# Reading a Helical Binder Against a YCII-Related Domain

## The target and its site

The target is a YCII-related domain-containing protein from the Terrabacteria group, and the sequence shown may be only one domain of it. The binder is a minibinder, a single chain of 86 residues that folds into helices.

Target sequence: MKYALLIYAAPGTSPLPDAELGEAWVAYGRSAKQAGILLGAEQLAGADTATSVRVRGGERLLTDGPFLETKEHLLGFFLIDVPDLDTALEWAARMPNTAYGVTEVRAVRTGTRWQAALA

Starting binder sequence: SNLKKKFFEIVREYEKARSEEEIEELEKKYSIKELREILRYIIEKIKSDRMKQAFKEAVEKAKNPRQLLKVAVMLYQYSAPELESQ

The predicted pose of the binder on its target:
Amino acid sequence: MKYALLIYAAPGTSPLPDAELGEAWVAYGRSAKQAGILLGAEQLAGADTATSVRVRGGERLLTDGPFLETKEHLLGFFLIDVPDLDTALEWAARMPNTAYGVTEVRAVRTGTRWQAALA
Amino acid sequence: SNLKKKFFEIVREYEKARSEEEIEELEKKYSIKELREILRYIIEKIKSDRMKQAFKEAVEKAKNPRQLLKVAVMLYQYSAPELESQ
């Protein structure tokens, strides 16, 4: 089953400097790849670079910054393929950010018309 | 070793905590000196000199038990494969 692991933390809250936090993430990603469960992963640019888009009355409305003003920002994600939710939760708990932030685990919908059309 | 056993105990207690009150009780249970001793022992087992140095600096920079407990969890997450292979 496919799960999205959505990575959140507040800026400047990691006990490790950015470069070494990056090395911890490399180690995590290598373990996921070696276990054969990694489908993809991306690190996002800072939430301050985000743009939100709406269309209302035929007008494109753009808002700078994150859609919701929250302490913890979306930093990136992993997509994994594991047998069940318990296994997905175990992989999430190994993520560096869970020591000071949070990872949201969400199952990916399967058998959608979108997936069939784009396969 | 006794320090390795204490390290796993601390991480387990921290992960089981479900409220701010439980974290505050854990913070009172261990002194800064005791936490640093335990973490330094585990850090020396890290193979990467770069990562070993970063964790050492995080331990020395931490000003209170709560900050040290976060470092302990990160250290466990990073080093668990090596520690479990013993």
């Amino acid at each position: 089953m496919k799960y999205a692991l959505l990575i959140y933390a507040a800026p400047g809250t990691s006990p490790l400097p950015d470069a070494e936090l990056g090395e911890a993430w490399v180690a995590y990603g290598r373990s996921a790849k070696q276990a054969g469960i990694l489908l993809g992963a991306e690190q996002l640019a800072g939430a301050d670079t985000a743009t939100s888009v709406r269309v209302r009355g035929g007008e494109r409305l753009l808002t700078d910054g994150p859609f919701l003003e929250t302490k913890e920002h979306l930093l990136g994600f992993f997509l994994i393929d594991v047998p069940d939710l318990d296994t997905a939760l175990e992989w999430a708990a190994r993520m560096p950010n869970t020591a000071y932030g949070v990872t949201e685990v969400r199952a990916v919908r399967t058998g959608t018309r979108w997936q069939a059309a784009l396969a | 070793s006794n320090l390795k056993k204490k390290f796993f105990e601390i991480v387990r207690e921290y992960e089981k905590a479900r409220s701010e009150e439980e974290i505050e009780e854990l913070e009172k249970k261990y002194s800064i000196k005791e936490l640093r001793e335990i973490l330094r022992y585990i850090i020396e087992k890290i193979k990467s000199d770069r990562m070993k140095q970063a964790f050492k600096e995080a331990v020395e920079k931490a000003k209170n038990p709560r900050q040290l407990l976060k470092v302990a969890v990160m250290l466990y997450q990073y080093s668990a494969p090596e520690l479990e292979s013993q």

The structures here are computed models, and whether a mutation helps or hurts binding is likewise a computational prediction that no measurement has confirmed.

The site has three neighbouring parts. A loop offers target residues S14, P15 and L16. A helix follows, showing small A24 and A27 beside charged E20, E23 and R30. The third part runs from A93 to Y100 and includes R94, T98 and A99.

The starting binder meets this site mostly with helices 4 and 5. On helix 4, binder R50 forms salt bridges with target E20 and E23, M51 and A54 sit near E20, and F55 covers L16. On helix 5, V71, V73 and M74 cover P15, A99 and their neighbours, Y78 lies on A24 and A27, and Q77 hydrogen-bonds to T98 and to the backbone of A93 and M95.

Each trial below changes the working design, meaning the best binder so far. Try to answer each question before reading on.

## Helix 3, helix 4 and the end of helix 5

Trial 1 joins K33E on helix 3 with E60K on helix 4. Neither original residue has a steady contact with the target. Is this binder improved by K33E + E60K?

Prediction: It appears not; binding stays about the same. The working design is unchanged. Neither new side chain meets the target, which probably explains why exchanging these charges matters so little.

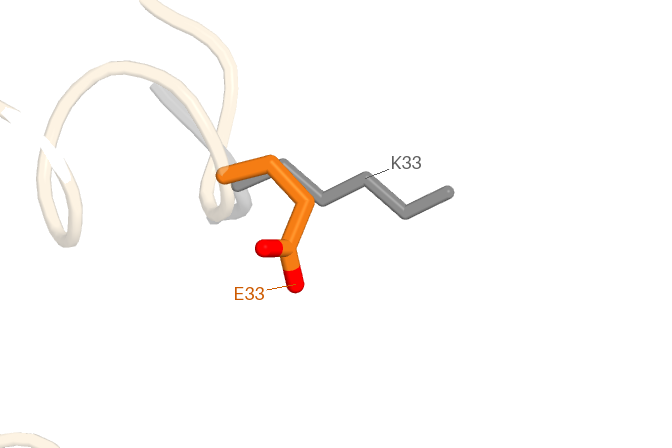
K33E in close-up, with the old side chain gray and the new one orange; no target residue (blue) is close enough to be drawn. Throughout, dashed lines are the polar contacts of just the one model drawn; a bond that most other predictions lack is treated as absent in the text.

Trial 2 combines L75A and P81N, both on helix 5. Neither L75 nor P81 steadily touches the target. Which better describes the L75A + P81N variant: a stronger binder than the working design, or a weaker one?

Prediction: A stronger binder. Both mutations are carried forward. N81 now rests against target A27 and Y28 and hydrogen-bonds to S31, to the R94 side chain and to the R94 backbone. Nearby, binder E84 gains a salt bridge with R94, and S85 reaches R30 and S31. Asparagine offers a polar side chain that proline lacks, a likely part of the gain, though A75 arrives at the same time and its share is unknown.

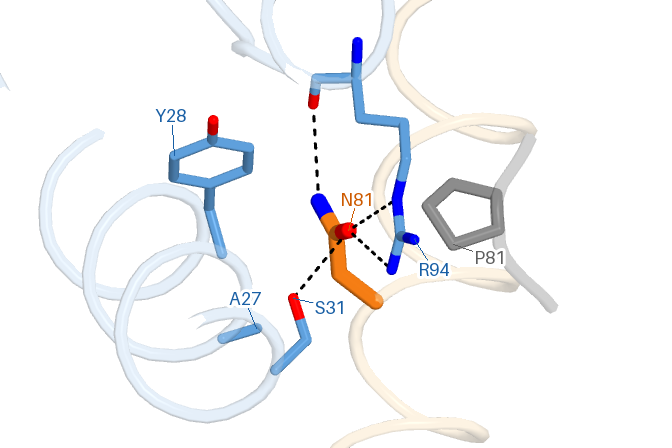
P81N near target residues A27, Y28, S31 and R94, with the old binder laid onto the new pose.

Trial 3 tests N81Q + E82D + Q86N. N81 has the contacts just described, while E82 only grazes A27 and Q86 only grazes Q34. Should N81Q + E82D + Q86N be prioritized when choosing which binders to make?

Prediction: No, deprioritize it; binding falls by a large margin. The working design stays. None of the three new residues keeps a steady contact, and the neighbouring E84 and S85 contacts disappear too. Glutamine has the same amide group as asparagine on a longer chain, so the extra length may not suit this spot, but three mutations share the blame.

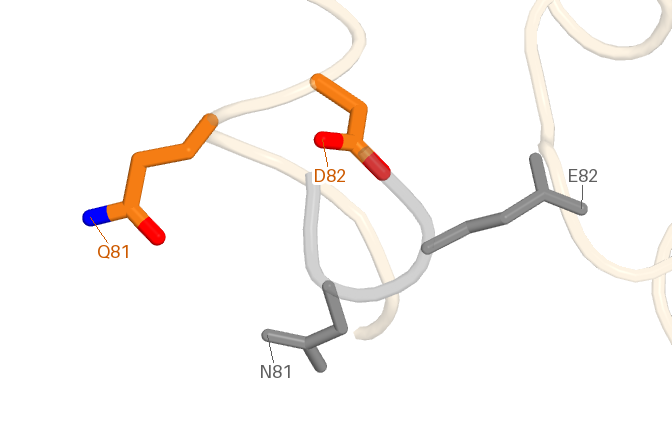
N81Q and E82D, with the old binder laid onto the new pose; no target residue is close enough to be drawn.

Trial 4 joins F55L on helix 4 with E82Q and E84K on helix 5. F55 covers L16, E82 lightly touches A27, and E84 is paired with R94. Is F55L + E82Q + E84K a neutral change as far as binding goes?

Prediction: No, it's detrimental, and strongly so. The working design stays. L55 still meets L16, and S48 and Y78 even gain hydrogen bonds to E23, while M51 reaches L16. But K84 has no steady contact, and R50 loses its salt bridge with E23. Lysine and R94 are both positive, so a lost attraction is one plausible reason, not separable from the other two mutations.

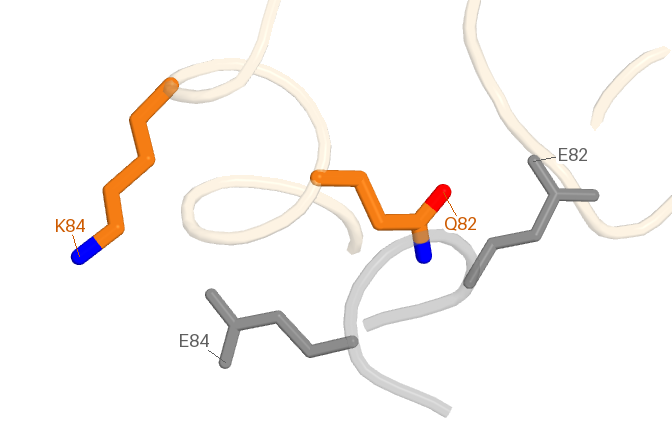
E84K and E82Q, with the old binder laid onto the new pose; no target residue is close enough to be drawn.

Trial 5 returns to N81 and E82 with N81D + E82D. The original N81 bonds to S31 and R94 and lies on A27 and Y28; E82 grazes A27. Would the N81D + E82D variant be a stronger or a weaker candidate for binding the target?

Prediction: Weaker, it seems. The working design stays. Neither aspartate keeps a steady contact, and the contacts of E84 and S85 vanish as well. It is tempting to expect a negative residue to pair with R94, yet no such pair appears in the model. E82D is also present in trial 3, so position 81 cannot be blamed alone.

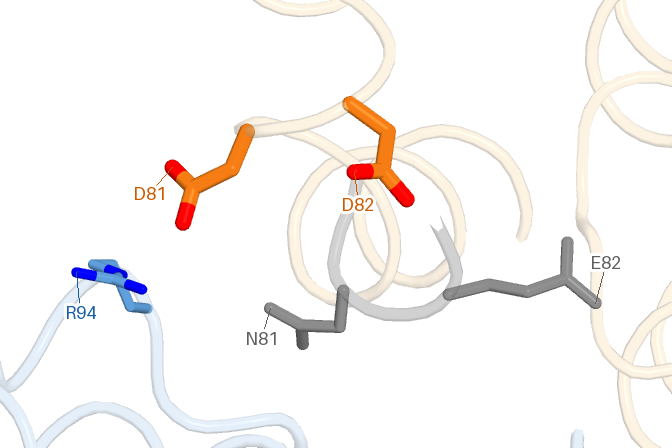
N81D and E82D near target residue R94, with the old binder laid onto the new pose.

Trial 6 pairs A80S with N81S. A80 brushes R94, and N81 makes its usual set of contacts. Does A80S + N81S improve complementarity at the interface with the target?

Prediction: No, binding is about unchanged. The working design stays. S80 still brushes R94. S81 keeps only A27, and S85 leaves S31, while binder Y14 gains a hydrogen bond to the A99 backbone. Serine is small and polar, so it may be tolerated here, but the contacts alone don't explain how so many losses cost so little.

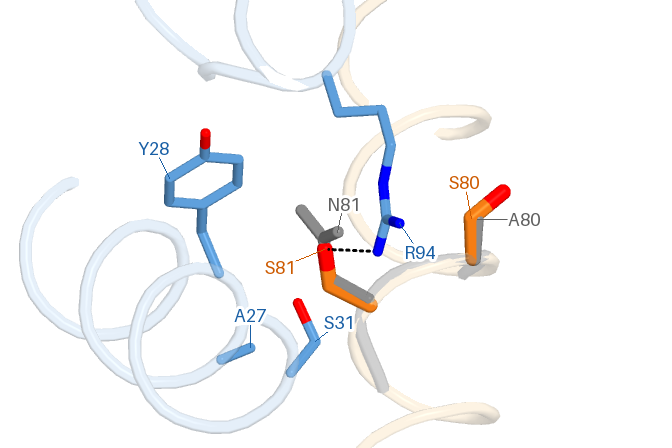
N81S and A80S near target residues A27, Y28, S31 and R94.

## Helix 4 beside E20, and helix 5 beside R94

Trial 7 combines A54L on helix 4 with K70R at the start of helix 5. A54 sits against E20; K70 lightly touches P15, A99 and Y100. Is this binder improved by A54L + K70R?

Prediction: It appears not; binding worsens greatly. The working design stays. L54 still meets E20 and R70 keeps the light contacts of K70, but M51 loses A24. Leucine is much bulkier than alanine, so crowding beside E20 is a reasonable suspicion.

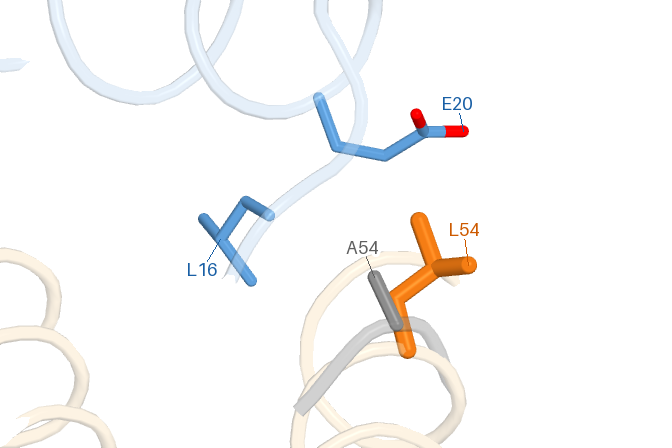
A54L near target residues L16 and E20.

Trial 8 brings together E15L on helix 1 and P65K and A80I on helix 5. E15 and P65 have no steady target contact, and A80 only brushes R94. Which better describes the E15L + P65K + A80I variant: a stronger binder than the working design, or a weaker one?

Prediction: A stronger binder. All three mutations are carried forward. I80 now lies firmly against R94, while L15 and K65 remain without steady contacts. The larger isoleucine can cover more of the arginine's carbon chain, which may contribute, but the trial does not isolate it.

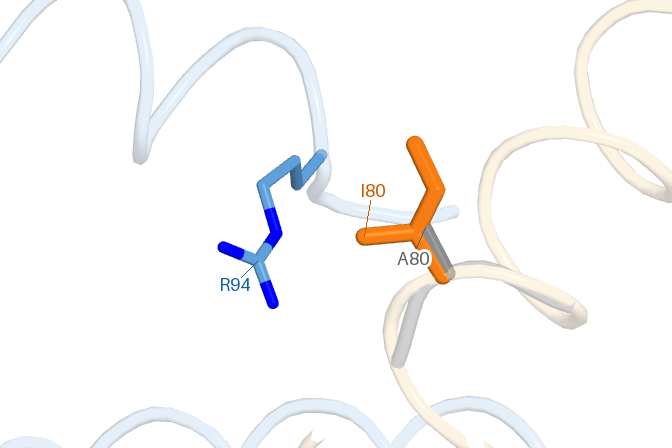
A80I near target residue R94.

Trial 9 tries A54S + F55L, two neighbours on helix 4. A54 rests on E20 and F55 on L16. Should A54S + F55L be prioritized when choosing which binders to make?

Prediction: No, deprioritize it; binding falls. The working design stays. Both new residues hold their old partners. S48 and Y78 gain hydrogen bonds to E23 and M51 gains L16, as in trial 4, which also contains F55L; V71 loses P15. Leucine lacks the aromatic ring of phenylalanine, so poorer cover of L16 is a fair inference, and the added hydrogen bonds evidently don't make up the difference in the prediction.

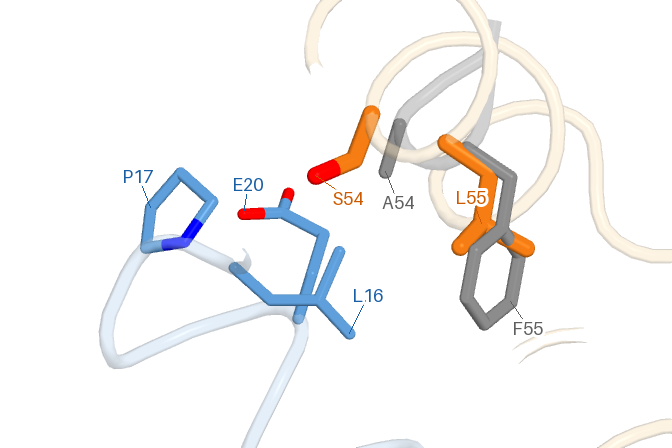
A54S and F55L near target residues L16, P17 and E20.

Trial 10 joins I80L and E84F on helix 5. I80 lies against R94, and E84 forms a salt bridge with it. Is I80L + E84F a neutral change as far as binding goes?

Prediction: Yes, roughly neutral. The working design stays. L80 now only skims R94, and F84 makes light contact with S31, Q34 and R94. The salt bridge is gone, so it seems replaceable in this setting; perhaps the large aromatic ring compensates for the lost charge pair.

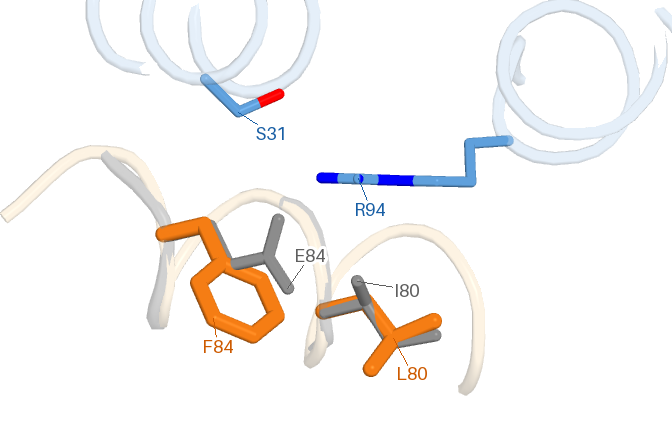
E84F and I80L near target residues S31 and R94.

## The middle of helix 5

Trial 11 tests K70E + Q77E. K70 leans on Y100. Q77 hydrogen-bonds to T98 and to the backbone of A93 and M95, and also rests against R94. Would the K70E + Q77E variant be a stronger or a weaker candidate for binding the target?

Prediction: Weaker, it seems, and by a lot. The working design stays. E77 gains a salt bridge with R94 and a hydrogen bond to S31, but its bonds to A93, M95 and T98 are lost. E70 shifts to A99, and I80 lets go of R94. Replacing a neutral amide with a negative charge apparently trades several loop contacts for one charge pair, a poor exchange in the model.

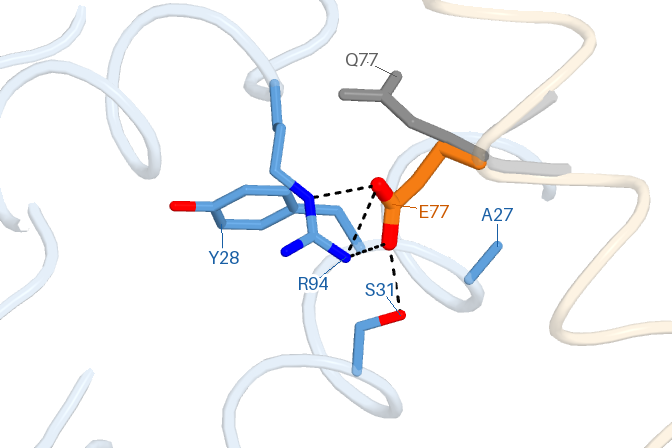
Q77E near target residues A27, Y28, S31 and R94, with the old binder laid onto the new pose.

Trial 12 combines V73M and Q77D. V73 covers A99, and Q77 has the hydrogen bonds already described. Does V73M + Q77D improve complementarity at the interface with the target?

Prediction: No, binding worsens. The working design stays. M73 has no steady contact, and D77 merely grazes R94. K70 picks up A99, but I80 loses R94, and N81 and S85 both lose S31. Aspartate is shorter than glutamine and carries a charge, which likely leaves the old hydrogen bonds unmade; V73M may add to the harm.

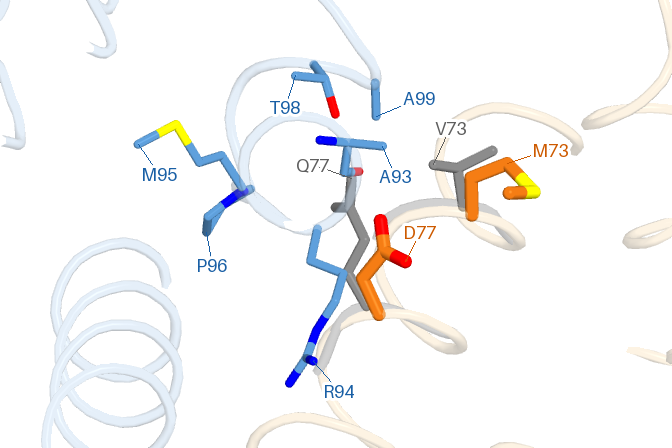
Q77D and V73M near target residues A93, R94, M95, P96, T98 and A99.

Trial 13 joins A58K on helix 4 with Q77R and E84A on helix 5. A58 lightly touches P15 and L16, Q77 holds the A93–T98 stretch, and E84 pairs with R94. Is this binder improved by A58K + Q77R + E84A?

Prediction: It appears not; binding worsens greatly. The working design stays. The model does not settle on a trustworthy arrangement of the two proteins, so the new contacts cannot be read. One possible factor is charge: R77 would add a positive group near R94 while E84A removes a negative one.

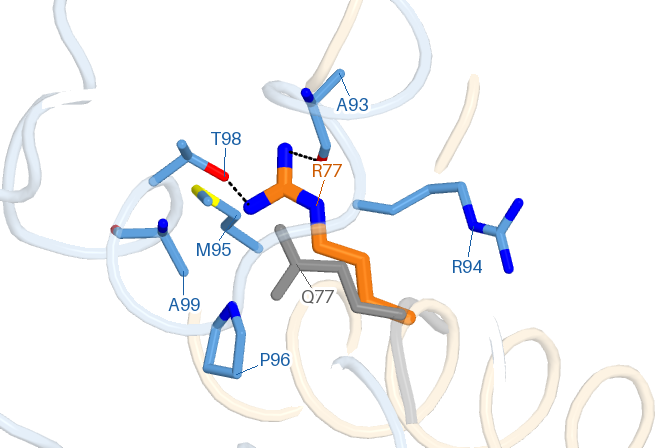
Q77R near target residues A93, R94, M95, P96, T98 and A99.

## Helix 1, then the P15 to E20 stretch

Trial 14 moves to helix 1 with F7L + F8L. Neither phenylalanine steadily touches the target. Which better describes the F7L + F8L variant: a stronger binder than the working design, or a weaker one?

Prediction: A stronger binder. Both mutations are carried forward. The new leucines don't touch the target either, but farther along the same helix Y14 now rests against A99 and L15 against T98. Any benefit is therefore probably indirect, and the contacts don't show how it arises.

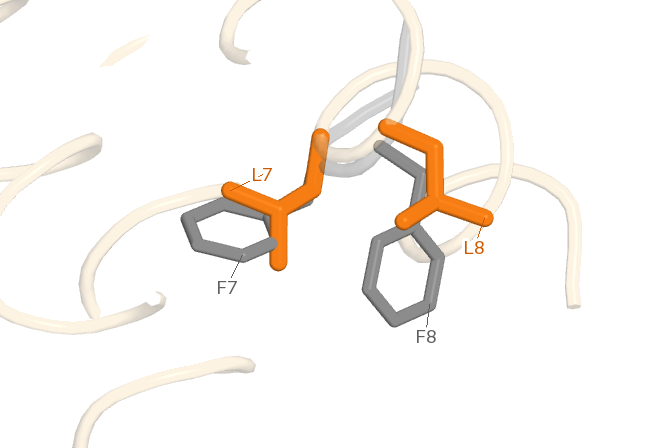
F7L and F8L; no target residue is close enough to be drawn.

Trial 15 tests A54E + F55I on helix 4. A54 sits against E20 and F55 against L16. Should A54E + F55I be prioritized when choosing which binders to make?

Prediction: No, deprioritize it; binding falls sharply. The working design stays. E54 touches P17 and E20, while I55 only skims L16. Binder E54 and target E20 are both negative and close together, so repulsion is a likely cost, alongside the loss of the aromatic ring at 55.

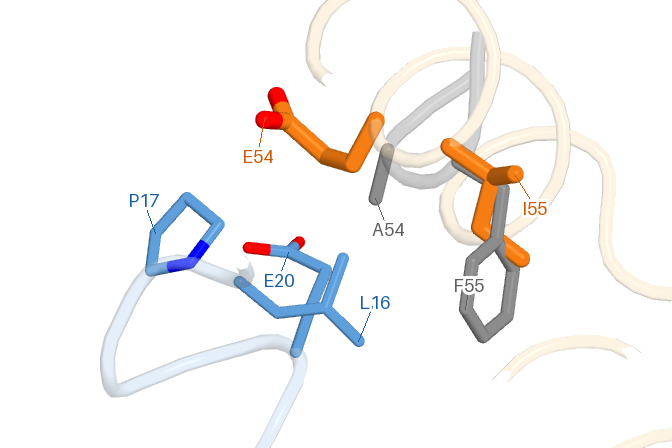
A54E and F55I near target residues L16, P17 and E20.

Trial 16 pairs I23L on helix 2 with K70I on helix 5. I23 has no steady target contact, and K70 lightly touches P15, A99 and Y100. Is I23L + K70I a neutral change as far as binding goes?

Prediction: Yes, about neutral. The working design stays. I70 settles more firmly against P15 and A99, and L23 remains without a steady contact. Isoleucine suits these nonpolar neighbours, but giving up lysine's charge may offset the gain.

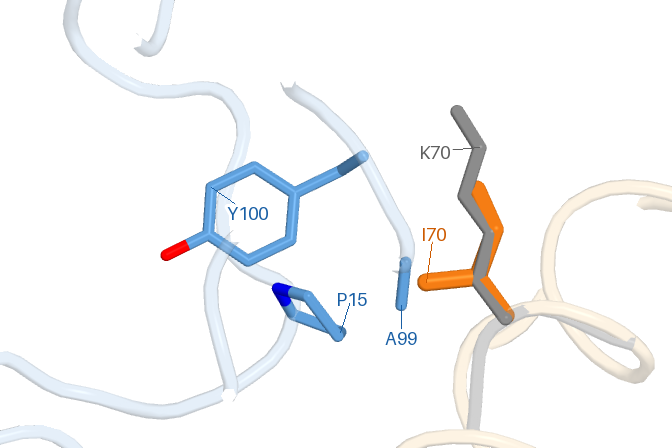
K70I near target residues P15, A99 and Y100.

## The complete interface

The overall best is the design from trial 14, carrying F7L, F8L, E15L, P65K, L75A, A80I and P81N. It is predicted to bind far better than the starting design, and its modelled interface is confident.

Final binder sequence: SNLKKKLLEIVREYLKARSEEEIEELEKKYSIKELREILRYIIEKIKSDRMKQAFKEAVEKAKNKRQLLKVAVMAYQYSINELESQ

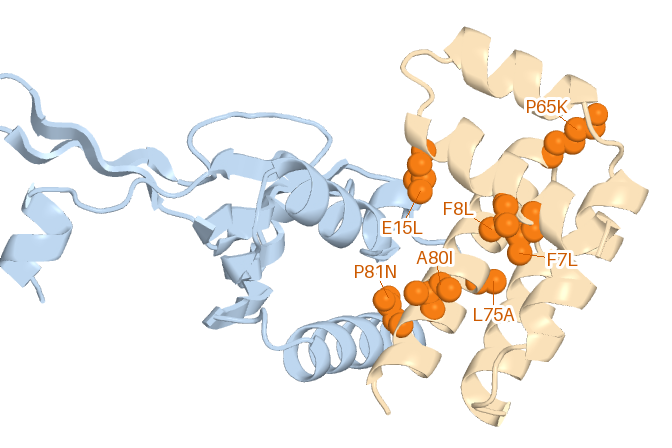
The whole final complex, with the target pale blue, the binder pale orange and the side chains that differ from the start shown as orange spheres.

## What this target wants from a binder

The predictions favor helix 4 and helix 5 as the main contact surfaces, with helix 1 adding Y14 and L15 beside A99 and T98.

On helix 4, they favor keeping R50, whose positive charge suits E20 and E23. Position 54 appears to want a small, uncharged residue: every variant with leucine, serine or glutamate there does worse, though always with a partner mutation. Position 55 favors phenylalanine over L16; leucine and isoleucine appear only in losing combinations.

On helix 5, glutamine at 77 is the most consistent preference. Glutamate, aspartate and arginine all accompany losses, even when glutamate gains a salt bridge. V73 and M74 supply nonpolar cover near A99, and methionine at 73 looks unhelpful, though it is tested only beside Q77D. Position 70 is more forgiving, since isoleucine holds level.

Around R94, the predictions favor a nonpolar residue at 80 and a small polar one at 81. Asparagine makes the richest contacts and serine holds level, while glutamine and aspartate fare worse alongside E82D. At 84, glutamate pairs with R94 and phenylalanine seems tolerable, but lysine and alanine appear only in much weaker combinations.

The broad advice is to match E20 and E23 with positive charge, avoid adding negative charge beside E20 or positive charge beside R94, and preserve the hydrogen bonds to the A93–T98 stretch. A new contact is not enough by itself: several variants gain one and are still predicted to bind less well.